# Swapping side chains on a minibinder against a DUF4354 protein

The target is a DUF4354 domain-containing protein from Enterobacterales.

Target sequence: MKMSYVICSALLALTTISAHASPVKTPDLRIDAFKKEQGALAQRGELLYEVVFDVNVANLQNEDFKMPKSCFILSDEKGNKVVSSGISANLLMHYGGLDSKEGIVMFTSKDKNIYDMSLVRWSSTGCQSNTAKG

Starting binder sequence: GKRYMSKDRIFAYAQMILREMSPDQSDAERRRIVEEFVKSLSGYDPEEKREIVEEMWAVVKMLLNQ

This is the structural model for those sequences.
Amino acid sequence: MKMSYVICSALLALTTISAHASPVKTPDLRIDAFKKEQGALAQRGELLYEVVFDVNVANLQNEDFKMPKSCFILSDEKGNKVVSSGISANLLMHYGGLDSKEGIVMFTSKDKNIYDMSLVRWSSTGCQSNTAKG
Amino acid sequence: GKRYMSKDRIFAYAQMILREMSPDQSDAERRRIVEEFVKSLSGYDPEEKREIVEEMWAVVKMLLNQ
């Protein structure tokens, strides 16, 4: 067997030409959130605490931005976090350059400490649970 | 007068409820889940709740088709 394996290894390195997608960019968004109301509701026979925020999302870039699958995360200074349970359709639409949209974001938790949480941020990751670490 | 739930609120609740639905549930089972959730809401009379059910169910069906 000849030293042609070295040539094949170089050719296999060339097959990496298809491997590099552009890095995922973090969108440049401004989130302003103000608590609108709080309460409790029942779901499947369990008590669930609810907080609803009025939210403004501004695209700070001049380029159009299509909102990807994403969520909002409610947190406090103690590191507790809750992932959004519901998001207004308007907030999930396409944003033009420097566009802003308003809607509500709903958070629910079995823990009443949600009533004392006030920091809201946007996230494209960690959206599959009611609790997130940031 | 008559009290209704905003479109934003209906959409948010539909998203919340949909996350608790199973992929293999029938439409009848999913409709019942919506009806039971709305039944549990306070501050709405029965006529208002019937309207909320119809609007929320429409959103649930829309989201399922995406």

Every gain, loss and neutral effect described here, like every structure, is a computational estimate rather than a measurement.

## 1. M16V

What happens when M16V puts a short, branched valine into the binder's first helix?

Result: A predicted loss. Methionine rests against target S85 and M106, and its backbone forms a hydrogen bond with that of S85. Valine still touches both and adds target T108, but the backbone bond disappears. Farther away, binder D8 lets go of target S88 as a hydrogen-bond partner and of I104, while binder F11 leaves target I87. New contacts from binder R19 and E20 suggest that the helix has shifted unfavorably. The starting design remains the incumbent, the one to beat.

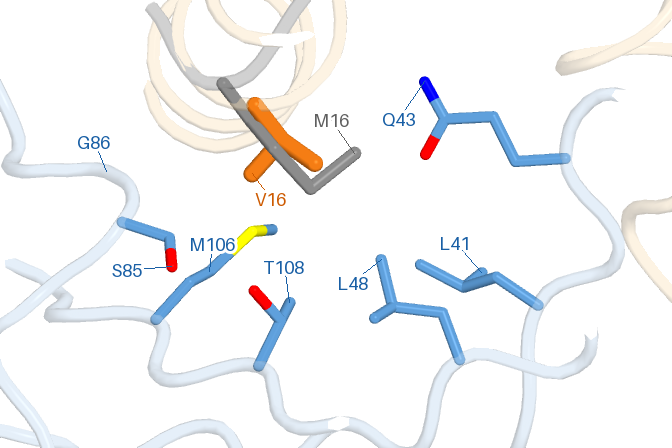
M16V near target S85, M106 and T108, with the old side chain in gray, the new one in orange and target residues in blue. The close-ups each come from a single predicted structure, whose polar contacts are dashed; a bond that most other predictions lack is treated as absent in the text.

## 2. A12N

How does the first helix take to A12N, which replaces a methyl group with a polar amide side chain?

Result: The swap is predicted to be harmless. Alanine lies against target G86 and M106. Asparagine keeps those neighbors, reaches target I104 and hydrogen-bonds to the backbone of target I87. The cost of stripping water from the amide may cancel the value of that bond, and the incumbent stays.

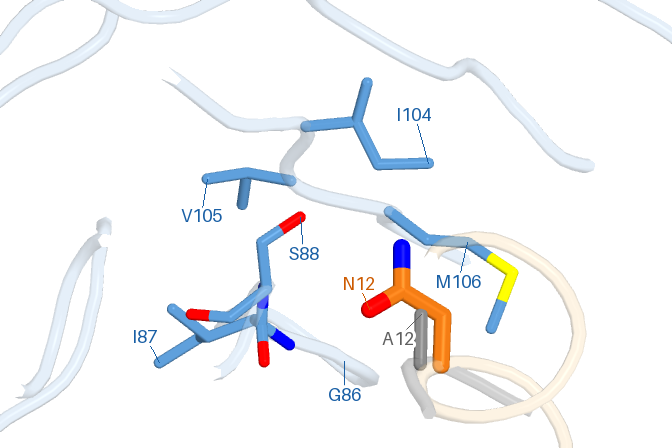
A12N beside target G86, I87, I104 and M106.

## 3. F37M

In the binder's second helix, F37M trades an aromatic ring for a flexible nonpolar chain. What should follow?

Result: This design is predicted to bind more weakly. Phenylalanine leans on target L41, whereas methionine finds no lasting partner on the target. A rigid ring probably offers the leucine a better-placed surface, so F37 is kept.

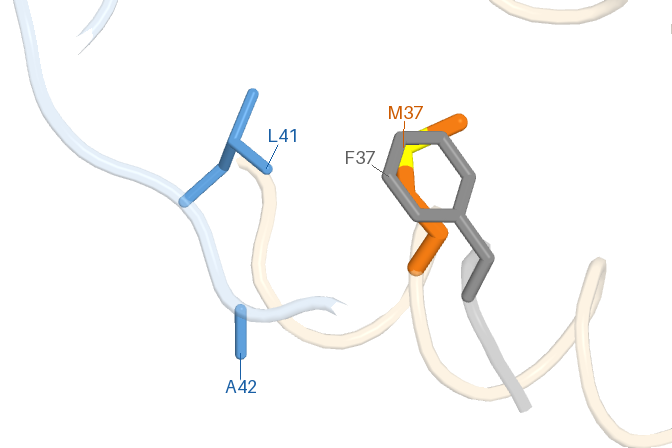
F37M with target L41 and A42.

## 4. F11L

What does F11L do, exchanging a ring on the first helix for a smaller aliphatic group?

Result: Little change is predicted. Leucine retains phenylalanine's contacts with target S88 and A89 but gives up I87. Meanwhile binder R19 settles against target S85, and binder E20 against target R44. The ring itself appears dispensable here, but the design does not displace the incumbent.

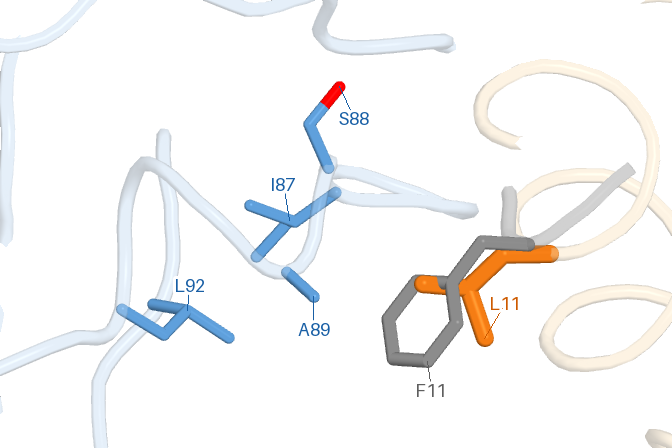
F11L next to target I87, S88, A89 and L92.

## 5. E20L

Suppose E20L turns an acidic residue of the first helix into a hydrophobic one. How does the complex respond?

Result: A large predicted loss. Glutamate only grazes target Q43, yet with leucine the binder can no longer be placed reliably on the target. So faint a contact does not explain the outcome. The charge may matter to the binder's own structure or to its attraction to the target. E20 stays.

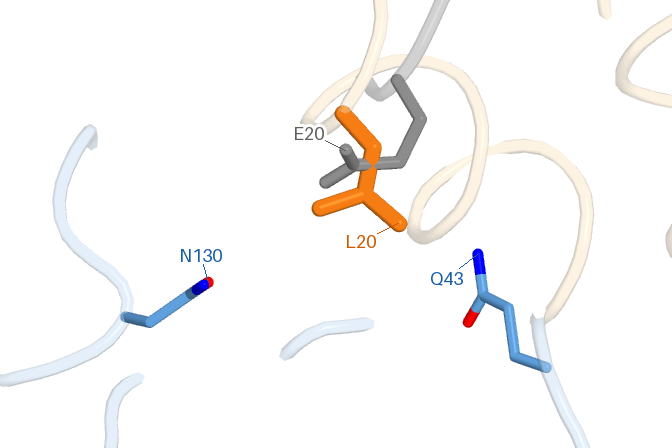
E20L with target Q43 and N130.

## 6. R19Q

One residue earlier, R19Q removes a positive charge while keeping a polar side chain. What is the effect?

Result: Predicted binding is about the same, and the incumbent holds. Arginine donates a hydrogen bond to the backbone of target S84, while glutamine merely brushes S84 and S85. Binder E20 now touches and hydrogen-bonds to target Q43, which may compensate, or the arginine's bond may simply be worth little.

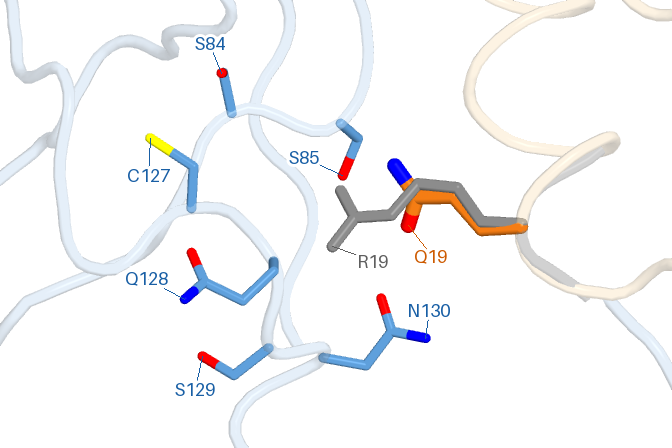
R19Q near target S84, S85 and the stretch from C127 to N130.

## 7. D8E

What comes of D8E, which lengthens an acidic side chain on the first helix by one carbon?

Result: The swap is expected to hurt and is dropped. Aspartate sits against target S88 and I104 and hydrogen-bonds to the serine. Glutamate keeps only the I104 contact. Since the charge is unchanged, the likely problem is reach: the longer chain carries its carboxylate out of position.

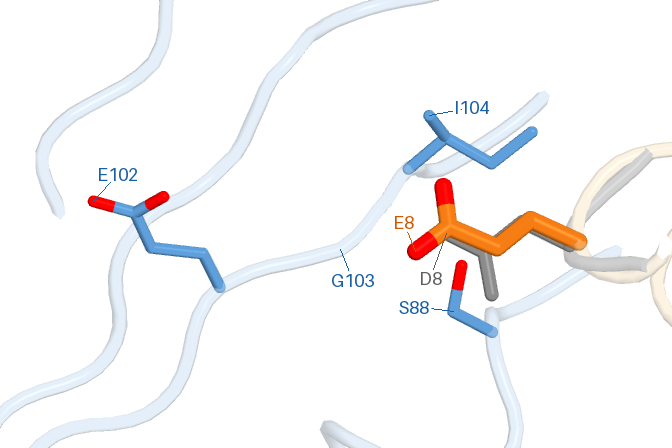
D8E beside target S88 and I104.

## 8. A12M

How does the design fare when A12M puts a long, nonpolar side chain on the first helix?

Result: Methionine is predicted to destabilize the complex. It extends alanine's contacts with target G86 and M106 to I87, S88 and I104, and binder M16 picks up target L48 and T108. But hydrogen bonds vanish between binder D8 and target S88, and between binder S40 and the backbone of target A42. The added bulk plausibly pushes the binder out of alignment, so alanine remains.

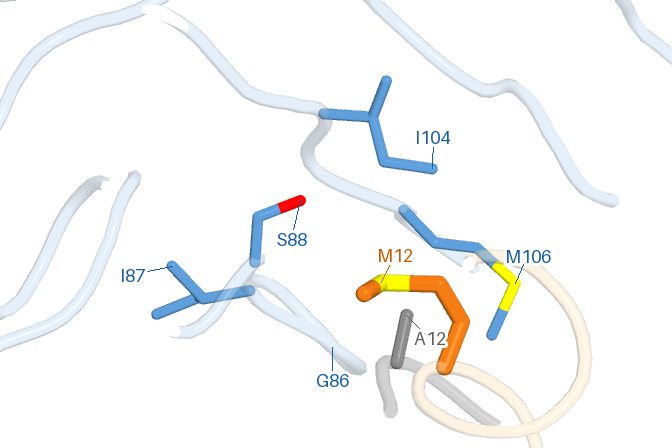
A12M among target G86, I87, S88, I104 and M106.

## 9. A12I

And what of A12I, with a shorter, branched hydrophobe at the same site?

Result: A predicted loss against the incumbent. Isoleucine keeps target G86 and M106 and adds I87 and I104, so the contacts alone do not account for it. Branching close to the backbone may crowd a spot where the helix lies near the target's strands. Touching more residues need not mean fitting better.

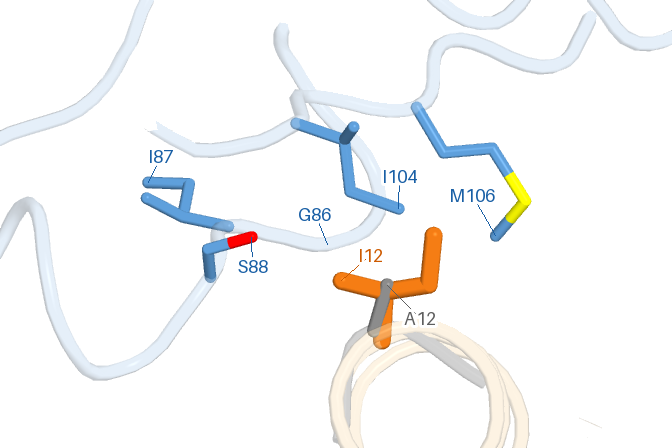
A12I facing target G86, I87, I104 and M106.

## 10. D8I

What if D8I replaces the first helix's aspartate with a branched hydrocarbon?

Result: The swap is predicted to be very harmful and is discarded. Aspartate bonds to target S88 and touches I104, while the isoleucine design has no dependable bound arrangement from which to read contacts. Its side chain cannot accept a hydrogen bond, and its bulk may compound the damage.

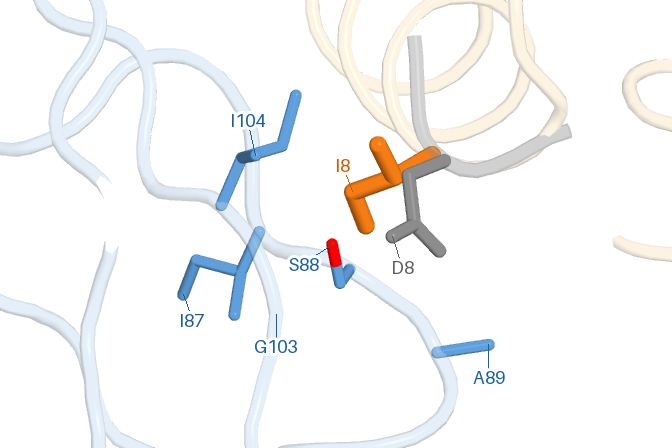
D8I, laid onto the incumbent's pose, near target S88, A89 and I104.

## 11. D8S

Serine is small and can form hydrogen bonds. How does D8S compare with the incumbent?

Result: It is predicted to bind more weakly. The binder's serine still meets target I104, but both the contact and the hydrogen bond with target S88 are gone. The hydroxyl may fall short of where the carboxylate reaches, and it carries no charge.

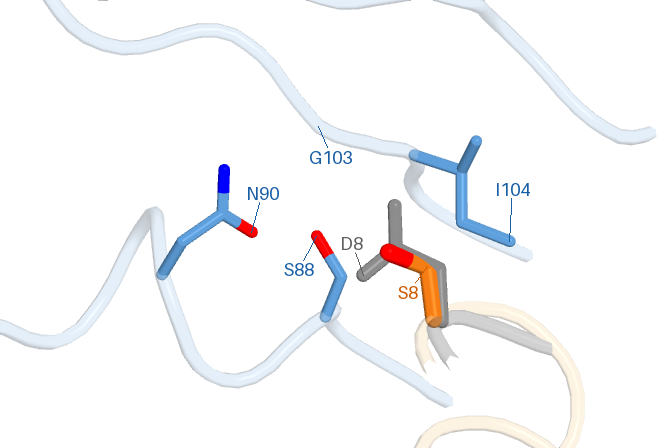
D8S with target S88, N90, G103 and I104.

## 12. F37W

Back on the second helix, what does enlarging the ring with F37W bring?

Result: Tryptophan is expected to hurt. It preserves the contact with target L41 and adds Q43, while binder M16 gains target L48. However, nearby binder S40 loses its hydrogen bond to the backbone of target A42. Taken with F37M, this suggests that phenylalanine is large enough to meet L41 without disturbing the neighboring bond.

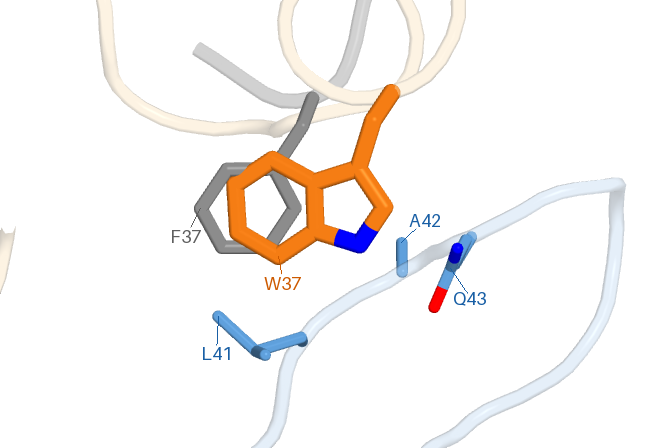
F37W alongside target L41, A42 and Q43.

## 13. D8N

D8N keeps nearly the shape of aspartate and removes its charge. Which way does the prediction go?

Result: The swap is predicted to destabilize the complex. Asparagine still lies against target S88 and I104, but without the hydrogen bond, and a new contact between binder E20 and target R44 does not make up the difference. All the swaps at position 8 point toward a need for a carboxylate at just aspartate's reach.

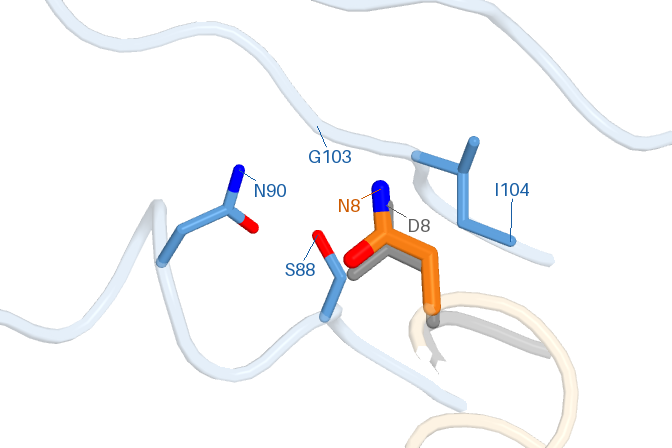
D8N near target S88, N90 and I104.

## 14. R19S

What happens when R19S cuts this first-helix arginine down to a small hydroxyl side chain?

Result: The predicted effect is neutral, and the starting design is still the incumbent. The hydrogen bond to the backbone of target S84 goes, and serine makes no persistent contact in its place. Together with R19Q, this implies that the bond contributes little, perhaps because water serves that loop about as well.

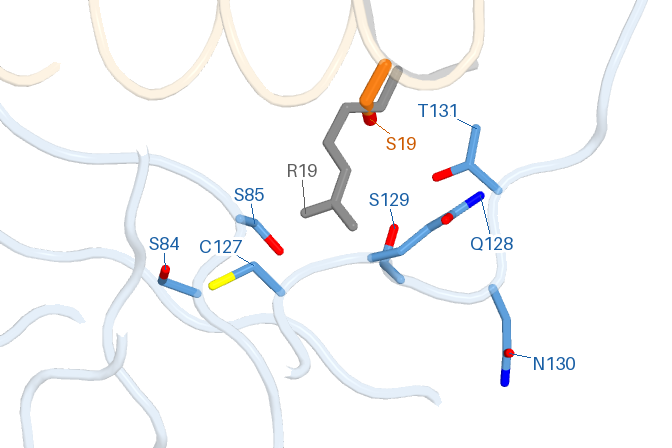
R19S with target S84, S85 and the stretch from C127 to T131.

## 15. Y13F

Y13F removes only a hydroxyl from a ring on the first helix. What does that do?

Result: It is predicted to be harmless, though it is not adopted. Phenylalanine stays against target L41 and M106 but loses tyrosine's contact and hydrogen bond with target E50. Binder R19 and E20 gain contacts with target S85 and R44, respectively. The ring's nonpolar packing seems to matter more than its hydroxyl.

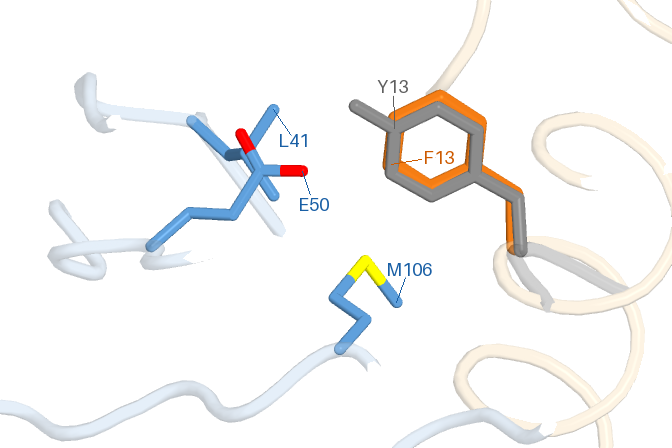
Y13F beside target L41, E50 and M106.

## 16. R9K

What should we expect from R9K, one positive side chain for another on the first helix?

Result: A predicted gain, and this design becomes the incumbent. Arginine forms salt bridges with target E37 and E50, and so does lysine, so the contacts leave the improvement unexplained. Lysine's compact ammonium group may fit this acidic patch more comfortably than the broad, flat guanidinium.

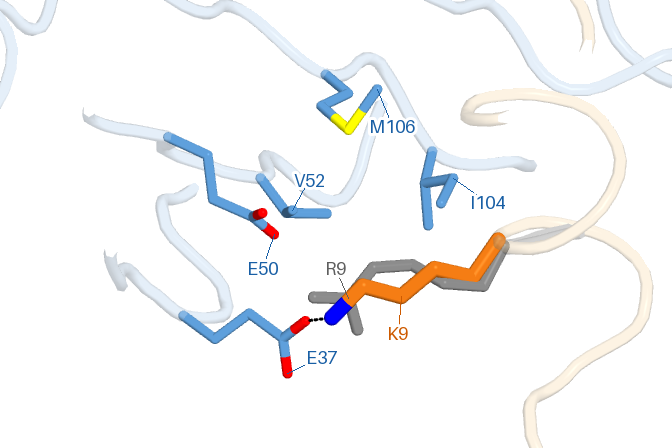
R9K near target E37, E50, V52, I104 and M106.

## 17. F11R

With K9 carried forward, how does F11R fare, placing a long, charged side chain on the first helix?

Result: Arginine is predicted to be harmful. It hydrogen-bonds to the backbone of target I87 and still touches A89, but gives up phenylalanine's packing against I87 and S88. Binder M16 also gains target T108. Since leucine is tolerated here, the site probably values nonpolar coverage above an added hydrogen bond. F11 is retained.

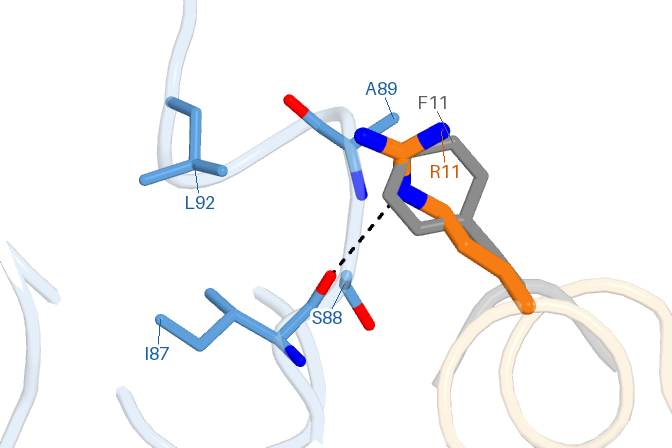
F11R next to target I87, S88, A89 and L92.

## 18. V59A

In the binder's third helix, V59A trims a branched side chain to a methyl group. What is the outcome?

Result: The design is predicted to bind more tightly and takes over as the incumbent, now carrying R9K/V59A. Neither valine nor alanine keeps contact with the target, so no direct interaction explains the gain. Alanine generally favors helices more than valine does, and it may steady the binder's fold or adjust how the helices sit together.

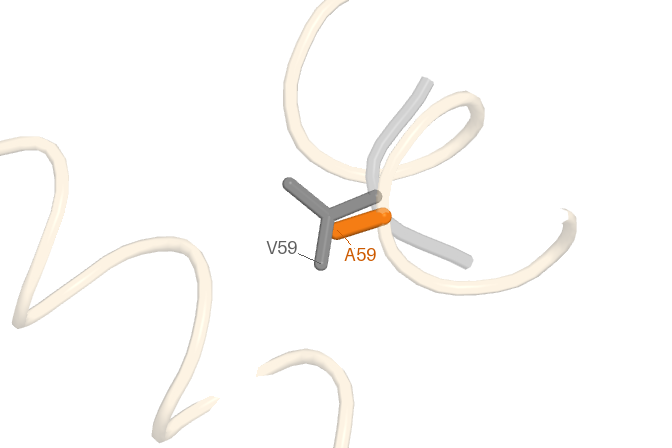
V59A in the binder, with no target residue close enough to be drawn.

## 19. M16F

What does M16F do, exchanging the first helix's flexible methionine for a rigid ring?

Result: A predicted loss. In the incumbent, M16 touches target L41, S85 and M106 and shares a backbone hydrogen bond with S85. Phenylalanine preserves all of this and adds target L48 and T108, so no missing contact accounts for the result. With valine also disfavored, the site may need a slender, unbranched chain that can bend to fit.

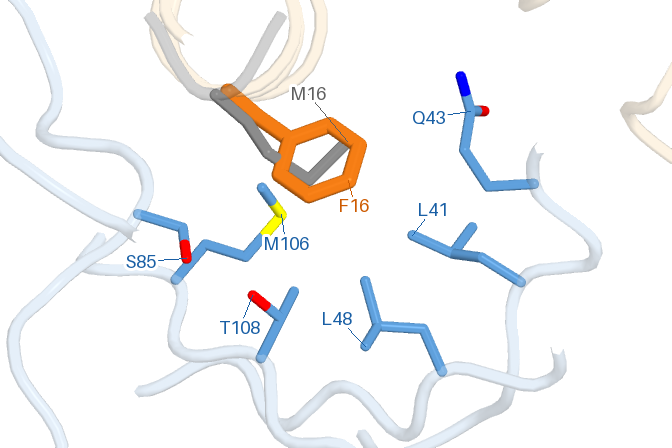
M16F among target L41, L48, S85, M106 and T108.

## What this target wants from a binder

The best design overall carries R9K/V59A. It is predicted to bind more tightly than the starting design, and its interface is modelled with confidence.

Final binder sequence: GKRYMSKDKIFAYAQMILREMSPDQSDAERRRIVEEFVKSLSGYDPEEKREIVEEMWAAVKMLLNQ

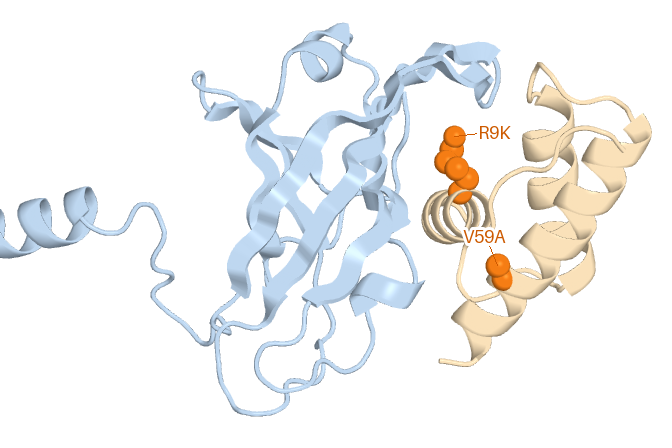
The whole final complex, with the target in pale blue, the binder in pale orange and the side chains changed by R9K/V59A as orange spheres.

The predictions favor a helix laid along target S85 to A89 and across the nonpolar surface of L41, I104 and M106. On that helix, binder position 8 does best with aspartate, bonded to target S88, and position 9 with lysine, paired with target E37 and E50. Position 16 favors methionine over valine or phenylalanine. Position 12 accepts alanine or asparagine, but larger hydrophobes are disfavored. Position 11 takes phenylalanine or leucine in preference to arginine, and position 13 takes either tyrosine or phenylalanine.

Around this core, the predictions favor keeping binder E20, which forms a salt bridge with target R44 in the final complex, while R19 can give way to smaller polar residues. Binder Q15 and S40 bond to the backbones of target I87 and A42, respectively, though neither is tested by a swap. Phenylalanine is preferred at binder position 37, even though its contact with target L41 is not a steady feature of the final complex. Away from the interface, alanine is favored over valine at position 59.

The changes to avoid, on these predictions, are replacing binder D8 or E20 with a hydrophobe, disturbing the hydrogen bonds to target S88 and A42, and adding hydrophobic bulk at binder positions 12, 16 or 37 merely to touch more of the target.